Target, a DinB family protein from a Calditrichota bacterium: MNVLIEQAQHVFSDFENISKRLPDAISQLNKGDRFRQVHDILTVLVIVQEEVVELRLNKILRAEHPYLPPIDINSLIEIRRTKNASIQELTDEFLNQRKSFLKLLGNLSPETWERTGFHEVEGHLTFRELVRRMNEKDGALVRKLDDLISQSAAT

Starting design, a 64-residue minibinder: MTPEERAAAAFHEDLLARASPETRRRLRRVFALILASGVPPPLTISLLGQMFDHATERERARAQ

Predicted starting complex, target first:
């Protein structure tokens, strides 16, 4: 059993459960700090899906030892903010894209997990290590999201 | 030094000559890391080119 797939599935399941609570929790949030933090977390989750899955991991699947460009996360967040996506739009975008990615992970050969890309600071990074980092970041974000929603729902 | 290694070094020097000061610093660090990582020369040329193209594209985007 691939532990990293299991971890990714657990994080996604936690996010799915949270997403069912979001409409009610948001209706009780002021357009203030907590609303902004919820929106920022969802924005980062979508960015991770786009930049880790759609760009970096697909490069490793399609080529041998590709260059992995640095990610300018702050610029990407700013661009996303100008789009004014709703919390529901961000949630649906992440759910749909990540569900597809998890199906892909389940079909990969063991050899694929050891394929590498080259990062200009870190050197060689494996597909496995990039997924591990994705799980770590996603897990922290989902836990923070749950905490924020639990504070709001305490009424 | 093999002919392939000379070609990689020459390619790196060509990129340095065309690079902005920031990109030149990055190119020097990347080349040192590539050499320390045991990357073969044809992959070295490919990685340097990809890095330079990405940096150039980013610089154009910032200027706009």
């Amino acid at each position: 059993m691939n532990v990293l797939i299991e971890q990714a599935q657990h994080v996604f399941s936690d996010f799915e459960n949270i997403s069912k609570r979001l409409p009610d929790a948001i209706s009780q949030l002021n357009k203030g700090d907590r609303f902004r933090q919820v929106h920022d977390i969802l924005t980062v989750l979508v960015i991770v899906q786009e930049e880790v899955v759609e760009l970096r991991l697909n490069k490793i699947l399609r080529a041998e030892h590709p260059y992995l460009p640095p990610i300018d996360i702050n610029s990407l967040i700013e661009i996303r903010r100008t789009k004014n996506a709703s919390i529901q739009e961000l949630t649906d975008e992440f759910l749909n894209q990540r569900k597809s990615f998890l199906k892909l992970l389940g079909n990969l050969s063991p050899e694929t997990w050891e394929r590498t890309g080259f990062h200009e600071v870190e050197g060689h990074l494996t597909f496995r290590e990039l997924v591990r980092r994705m799980n770590e970041k996603d897990g922290a974000l989902v836990r923070k999201l749950d905490d924020l929603i639990s504070q709001s729902a305490a009424t | 030094m093999t002919p392939e290694e000379r070609a990689a070094a020459a390619f790196h020097e060509d990129l340095l000559a065309r690079a902005s000061p920031e990109t030149r610093r990055r190119l020097r660090r990347v080349f040192a890391l590539i050499l320390a990582s045991g990357v073969p020369p044809p992959l070295t040329i490919s990685l340097l080119g990809q890095m330079f193209d990405h940096a150039t594209e980013r610089e154009r985007a910032r200027a706009q």

The site comprised a target loop running from Glu64 to Pro70 and a second stretch from Phe118 to His124, a loop flanked by strand residues. From binder helix 2, Arg26 formed a salt bridge with target Glu120, Val30 rested against the same residue, and Leu33 and Ile34 met target Phe118. From helix 3, Leu43 touched target His65, while Leu47, Gln50, Met51 and His54 gathered around target Tyr67.

All structures and outcomes here were computed, and none was measured in a laboratory. Each step made replacements in the parent, the best binder up to that point, and was judged against it.

## Step 1: Positions 51 and 54

Met51Val/His54Phe was predicted to be neutral for binding. On helix 3, the shorter valine still reached target Tyr67, and phenylalanine lay against target Tyr67, Pro69 and Pro70 as histidine had. Binder Leu33 added a contact with target Glu120, but the exchange largely preserved the existing packing. The starting design remained the parent.

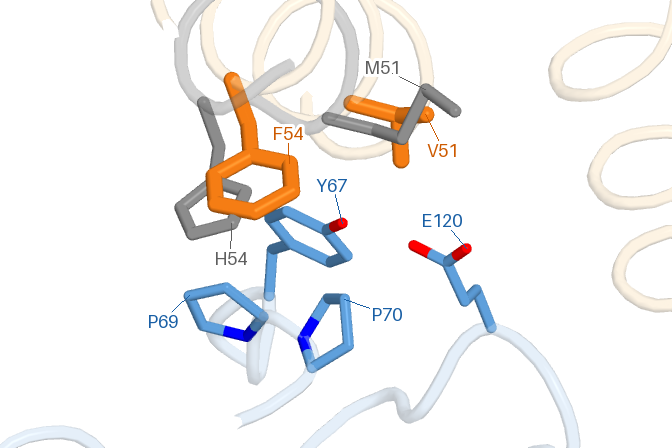
Met51Val/His54Phe beside target Tyr67, Pro69 and Pro70, with old side chains in gray, new ones in orange and target residues in blue. Dashes in these pictures mark polar contacts in a single prediction; a bond that most other predictions lack is treated as absent in the text.

## Step 2: Position 51

The verdict on Met51Phe was essentially unchanged predicted binding. Phenylalanine took over methionine's contact with target Tyr67, while binder Leu33 lost touch with target Val121. Two aromatic rings can pack well together, but here they offered no evident advantage, and the replacement was not kept.

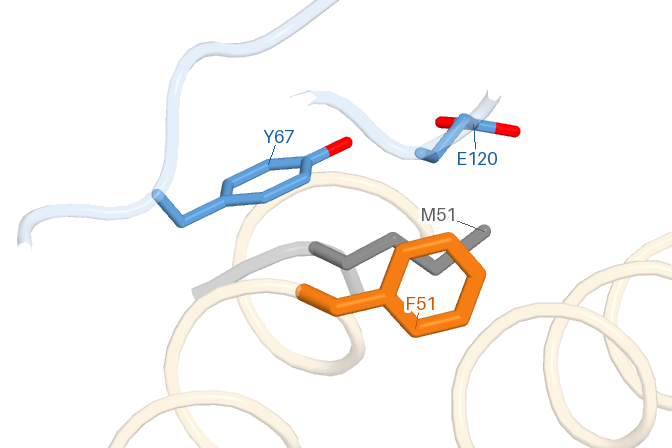
Met51Phe with target Tyr67 and Glu120.

## Step 3: Positions 33 and 58

For Leu33Ile/Arg58Leu, the bottom line was binding about equal to the parent's in the model. Isoleucine on helix 2 kept target Phe118 but gave up leucine's contacts with target Val121 and Gly123. Arg58 on helix 3 had only grazed target Asp72, and leucine found no stable partner. The lost contacts seemed dispensable, and the parent stayed.

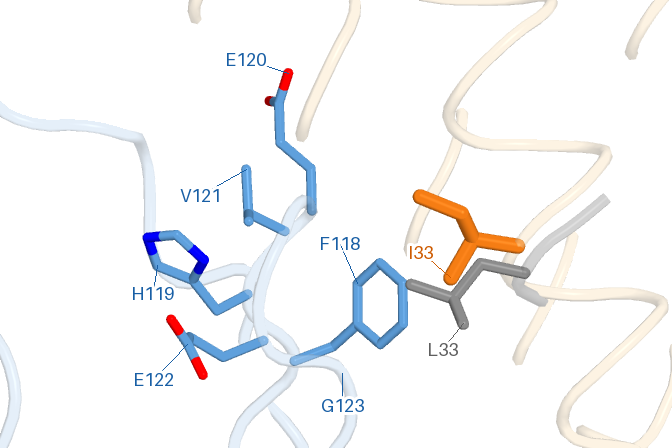
Leu33Ile beside target Phe118, Val121 and Gly123.

## Step 4: Position 51

Met51Lys was predicted to be strongly destabilizing for binding and was discarded. Methionine had packed against target Tyr67, whereas the lysine variant could not be placed on the target with confidence. The two side chains are similar in length, so the cost of burying a charge beside the ring was a plausible cause.

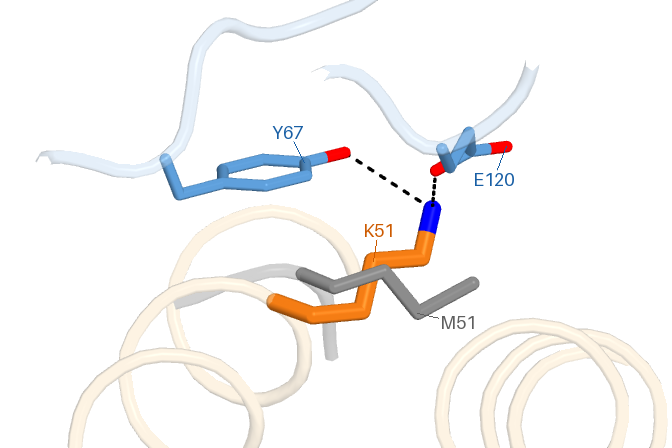
Met51Lys with target Tyr67 and Glu120.

## Step 5: Positions 26 and 39

The verdict on Arg26Gln/Val39Glu was reduced predicted binding, and no reliable complex emerged. Glutamine lacked the charge with which Arg26 had paired with target Glu120. Glutamate put a charge in the loop between helices 2 and 3, where Val39 had brushed target Phe118 and His124. Either replacement could have been responsible, and neither was kept.

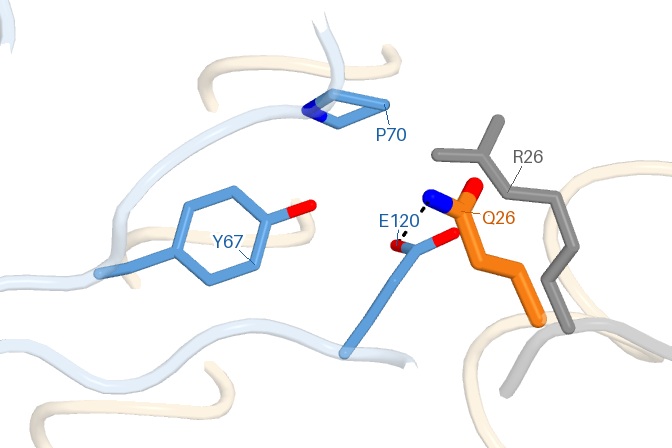
Arg26Gln with target Tyr67, Pro70 and Glu120.

## Step 6: Position 46

With Ser46Arg, the bottom line was improved binding in the prediction. Serine on helix 3 had made no lasting contact, but the longer arginine hydrogen-bonded to the backbone of target Glu64 and His65. Its guanidinium group is a good donor to exposed carbonyl oxygens, which probably explained the gain. This variant became the parent.

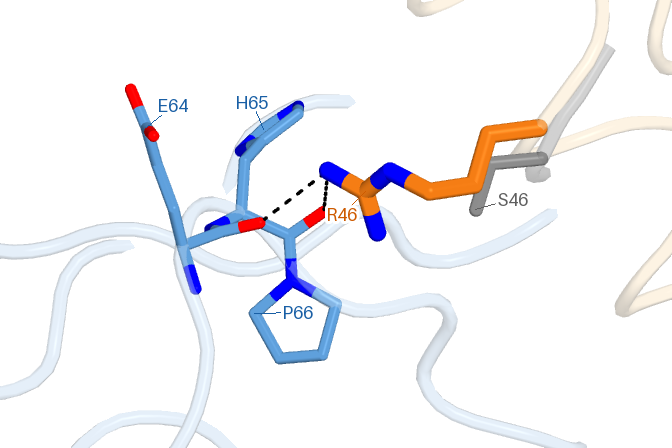
Ser46Arg beside target Glu64, His65 and Pro66.

## Step 7: Positions 51 and 54

Met51Phe/His54Asp was predicted to be stabilizing for binding, and both replacements were carried forward. Phenylalanine packed on target Tyr67, and aspartate retained histidine's contacts with target Tyr67 and Pro69. The new feature lay farther along helix 3, where binder Arg58 now rested on target Pro70 and hydrogen-bonded to its backbone. Met51Phe alone had been neutral, but in a different parent, so the gain could not be assigned to either replacement.

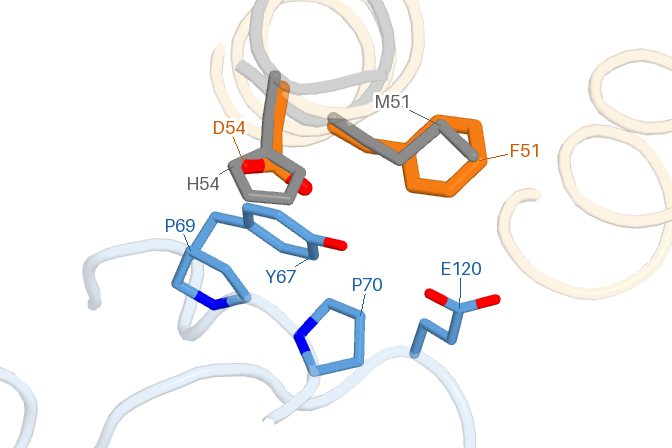
Met51Phe/His54Asp with target Tyr67, Pro69 and Pro70.

## Step 8: Position 26

The verdict on Arg26Glu was greatly reduced predicted binding. The salt bridge to target Glu120 vanished, and the glutamate, now of like charge, made no stable contact. Binder Arg29 reached the backbone of Glu120, among other new hydrogen bonds, but binder Val30 lost that residue and Gln50 lost its bond to the backbone of target Tyr67. The rearrangement apparently could not make up for the ion pair, and the parent was retained.

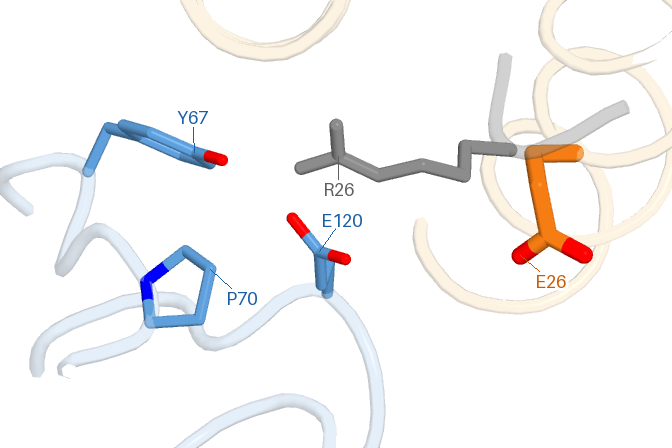
Arg26Glu with target Tyr67, Pro70 and Glu120.

## Step 9: Position 51

For Phe51Glu, the bottom line was much poorer predicted binding, and it was set aside. A ring that had packed on target Tyr67 gave way to a carboxylate, and the binder's placement became uncertain. Repulsion from target Glu120 may have contributed, but the similar result with lysine suggested that this position disfavored charge of either sign.

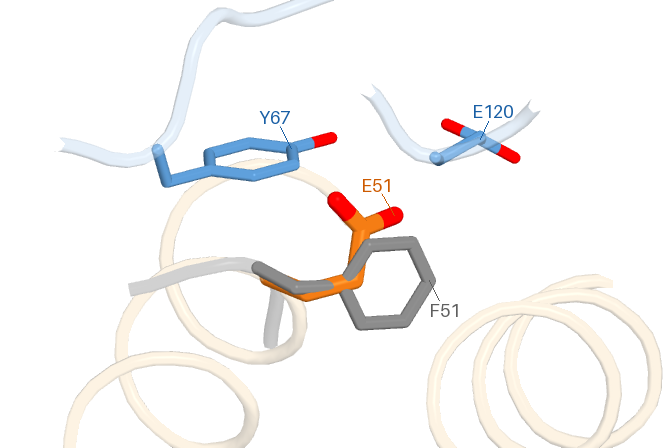
Phe51Glu, laid onto the earlier design's pose, with target Tyr67 and Glu120.

## Step 10: Positions 47 and 54

Leu47Val/Asp54Ser was modelled as severely destabilizing for binding. Leu47 on helix 3 had spanned target Tyr67 and Phe118, linking the two halves of the site, whereas valine reached only Phe118. Serine kept target Tyr67 but lost Pro69. Both shorter side chains thinned the packing, so their separate costs remained unknown. Neither was adopted.

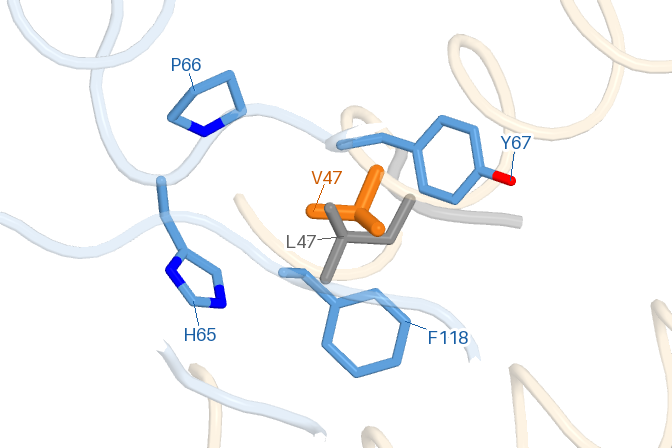
Leu47Val with target His65, Tyr67 and Phe118.

## Step 11: Positions 26 and 34

The verdict on Arg26Gln/Ile34Val was a large fall in expected binding, and the pair was dropped. Valine still touched target Phe118, but glutamine did not engage target Glu120. As in step 8, binder Arg29 bonded to the Glu120 backbone while helix 3 lost contacts with target Tyr67 and Pro69. The resemblance pointed toward the missing salt bridge, although a cost from Ile34Val could not be excluded.

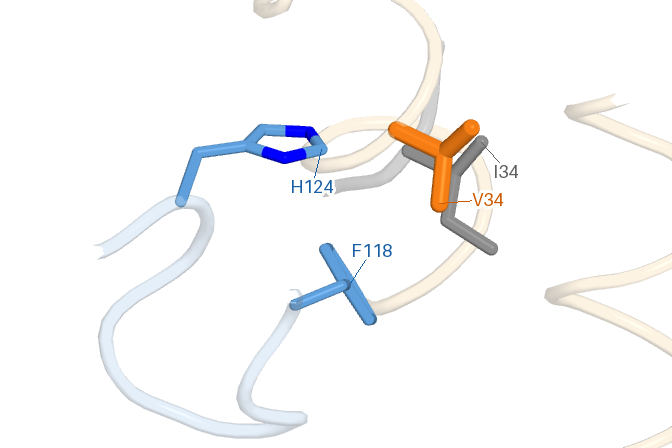
Ile34Val beside target Phe118 and His124.

## Step 12: Position 30

With Val30Phe, the bottom line was stronger computed binding, making this the new parent. Valine on helix 2 had contacted target Phe118 and Glu120, and the larger ring kept both while extending to target Tyr67. Binder Ser37 and Val39 also settled against Phe118, and a backbone hydrogen bond linked Ser37 to target His124. Filling the space between the target's aromatic rings seemed to outweigh the loss of binder Arg58's packing on target Pro70.

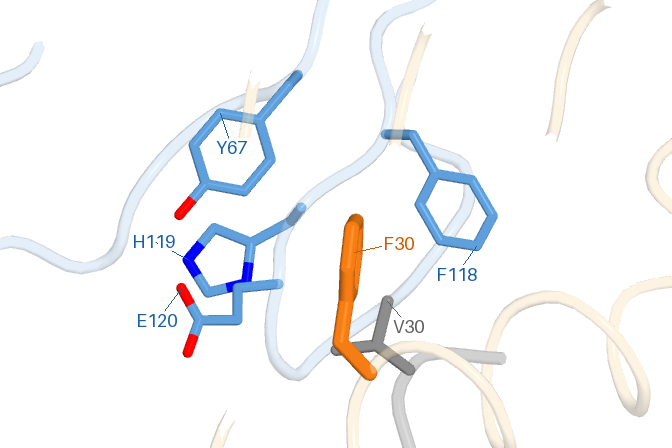
Val30Phe with target Tyr67, Phe118 and Glu120.

## Step 13: Position 39

Val39Gln was predicted to be highly destabilizing for binding and was not retained. The loop valine had packed on target Phe118, and with glutamine there the model found no dependable arrangement of the complex. A polar amide was probably a poor partner for that nonpolar ring, a reading consistent with the glutamate variant of step 5.

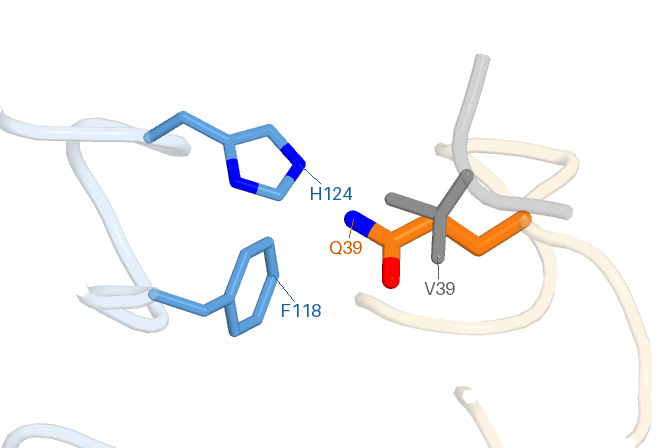
Val39Gln beside target Phe118 and His124.

## Step 14: Position 26

The verdict on Arg26Tyr was sharply reduced predicted binding, so the parent stood. Tyrosine made no steady contact where arginine had paired with target Glu120. Binder Arg29 took over the salt bridge and Arg58 regained target Pro70, while Asp54 lost target Pro69. Since a substitute ion pair did not rescue the variant, the placement of the charge appeared to matter.

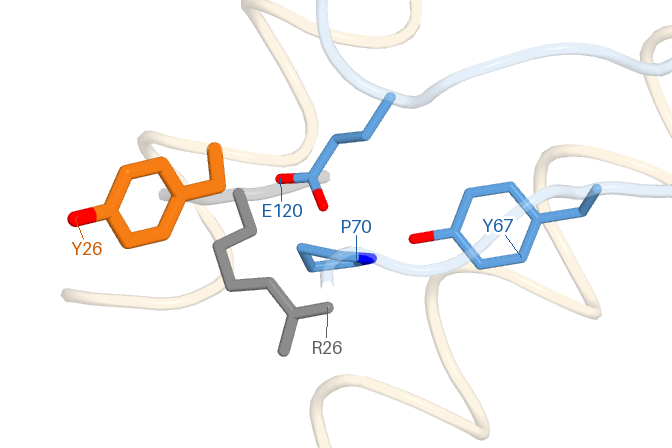
Arg26Tyr with target Tyr67, Pro70 and Glu120.

## Step 15: Position 51

For Phe51Ser, the bottom line was little effect on predicted binding, and phenylalanine stayed. The ring had packed on target Tyr67 and Glu120, whereas serine touched the former and hydrogen-bonded to the latter. Binder Arg26 gained contacts with target Tyr67, Pro70 and Glu120, perhaps offsetting those that Gln50 and Asp54 lost around Tyr67. Position 51 thus seemed to tolerate a small polar group, provided it was uncharged.

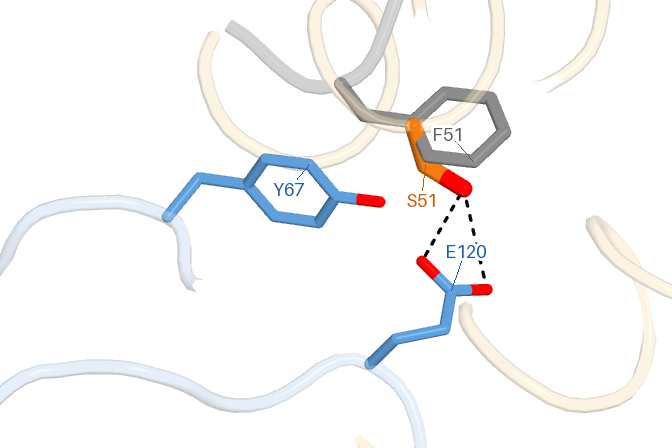
Phe51Ser with target Tyr67 and Glu120.

## Step 16: Position 39

Val39Leu was modelled as neutral for binding and was not carried forward. Leucine packed on target Phe118 as valine had, although the backbone hydrogen bond between binder Ser37 and target His124 disappeared. Set beside glutamine, this suggested that nonpolar character mattered more here than exact shape.

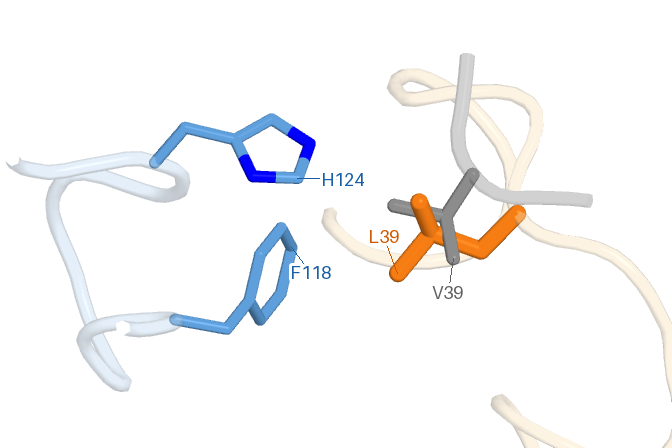
Val39Leu beside target Phe118 and His124.

## The resulting design

The best design was that of step 12, Val30Phe/Ser46Arg/Met51Phe/His54Asp. It had a confidently modelled interface and was predicted to bind far better than the starting design.

Final sequence: MTPEERAAAAFHEDLLARASPETRRRLRRFFALILASGVPPPLTIRLLGQFFDDATERERARAQ

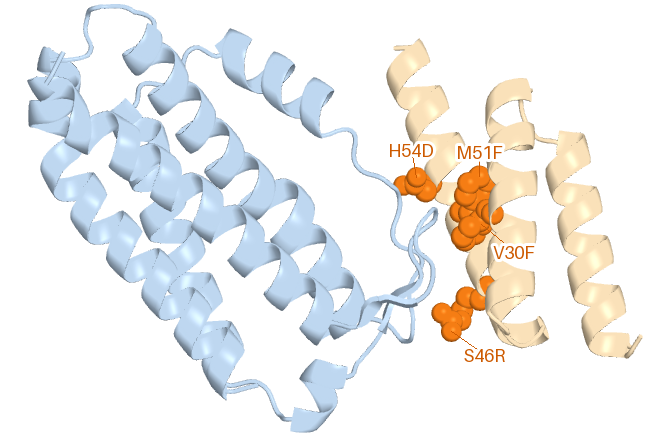
The whole final complex, with the target in pale blue, the binder in pale orange and side chains that differ from the start as orange spheres.

The predictions favored a nonpolar core over target Tyr67 and Phe118. Phenylalanine at binder position 30 and leucine at 47 each spanned both rings, supported on Phe118 by Leu33, Ile34 and a valine or leucine at 39. Around this core they favored arginine at 26, paired with target Glu120, and arginine at 46, bonded to the backbone of target Glu64. Binder Gln50 and Ser37 supplied further hydrogen bonds, though these were not tested directly. Position 51 accepted uncharged side chains of varied size, and aspartate at 54 was favored in combination with Phe51.

The changes to avoid, by the same predictions, were replacing Arg26, placing either charge at 51, making position 39 polar, and shortening positions 47 and 54 together.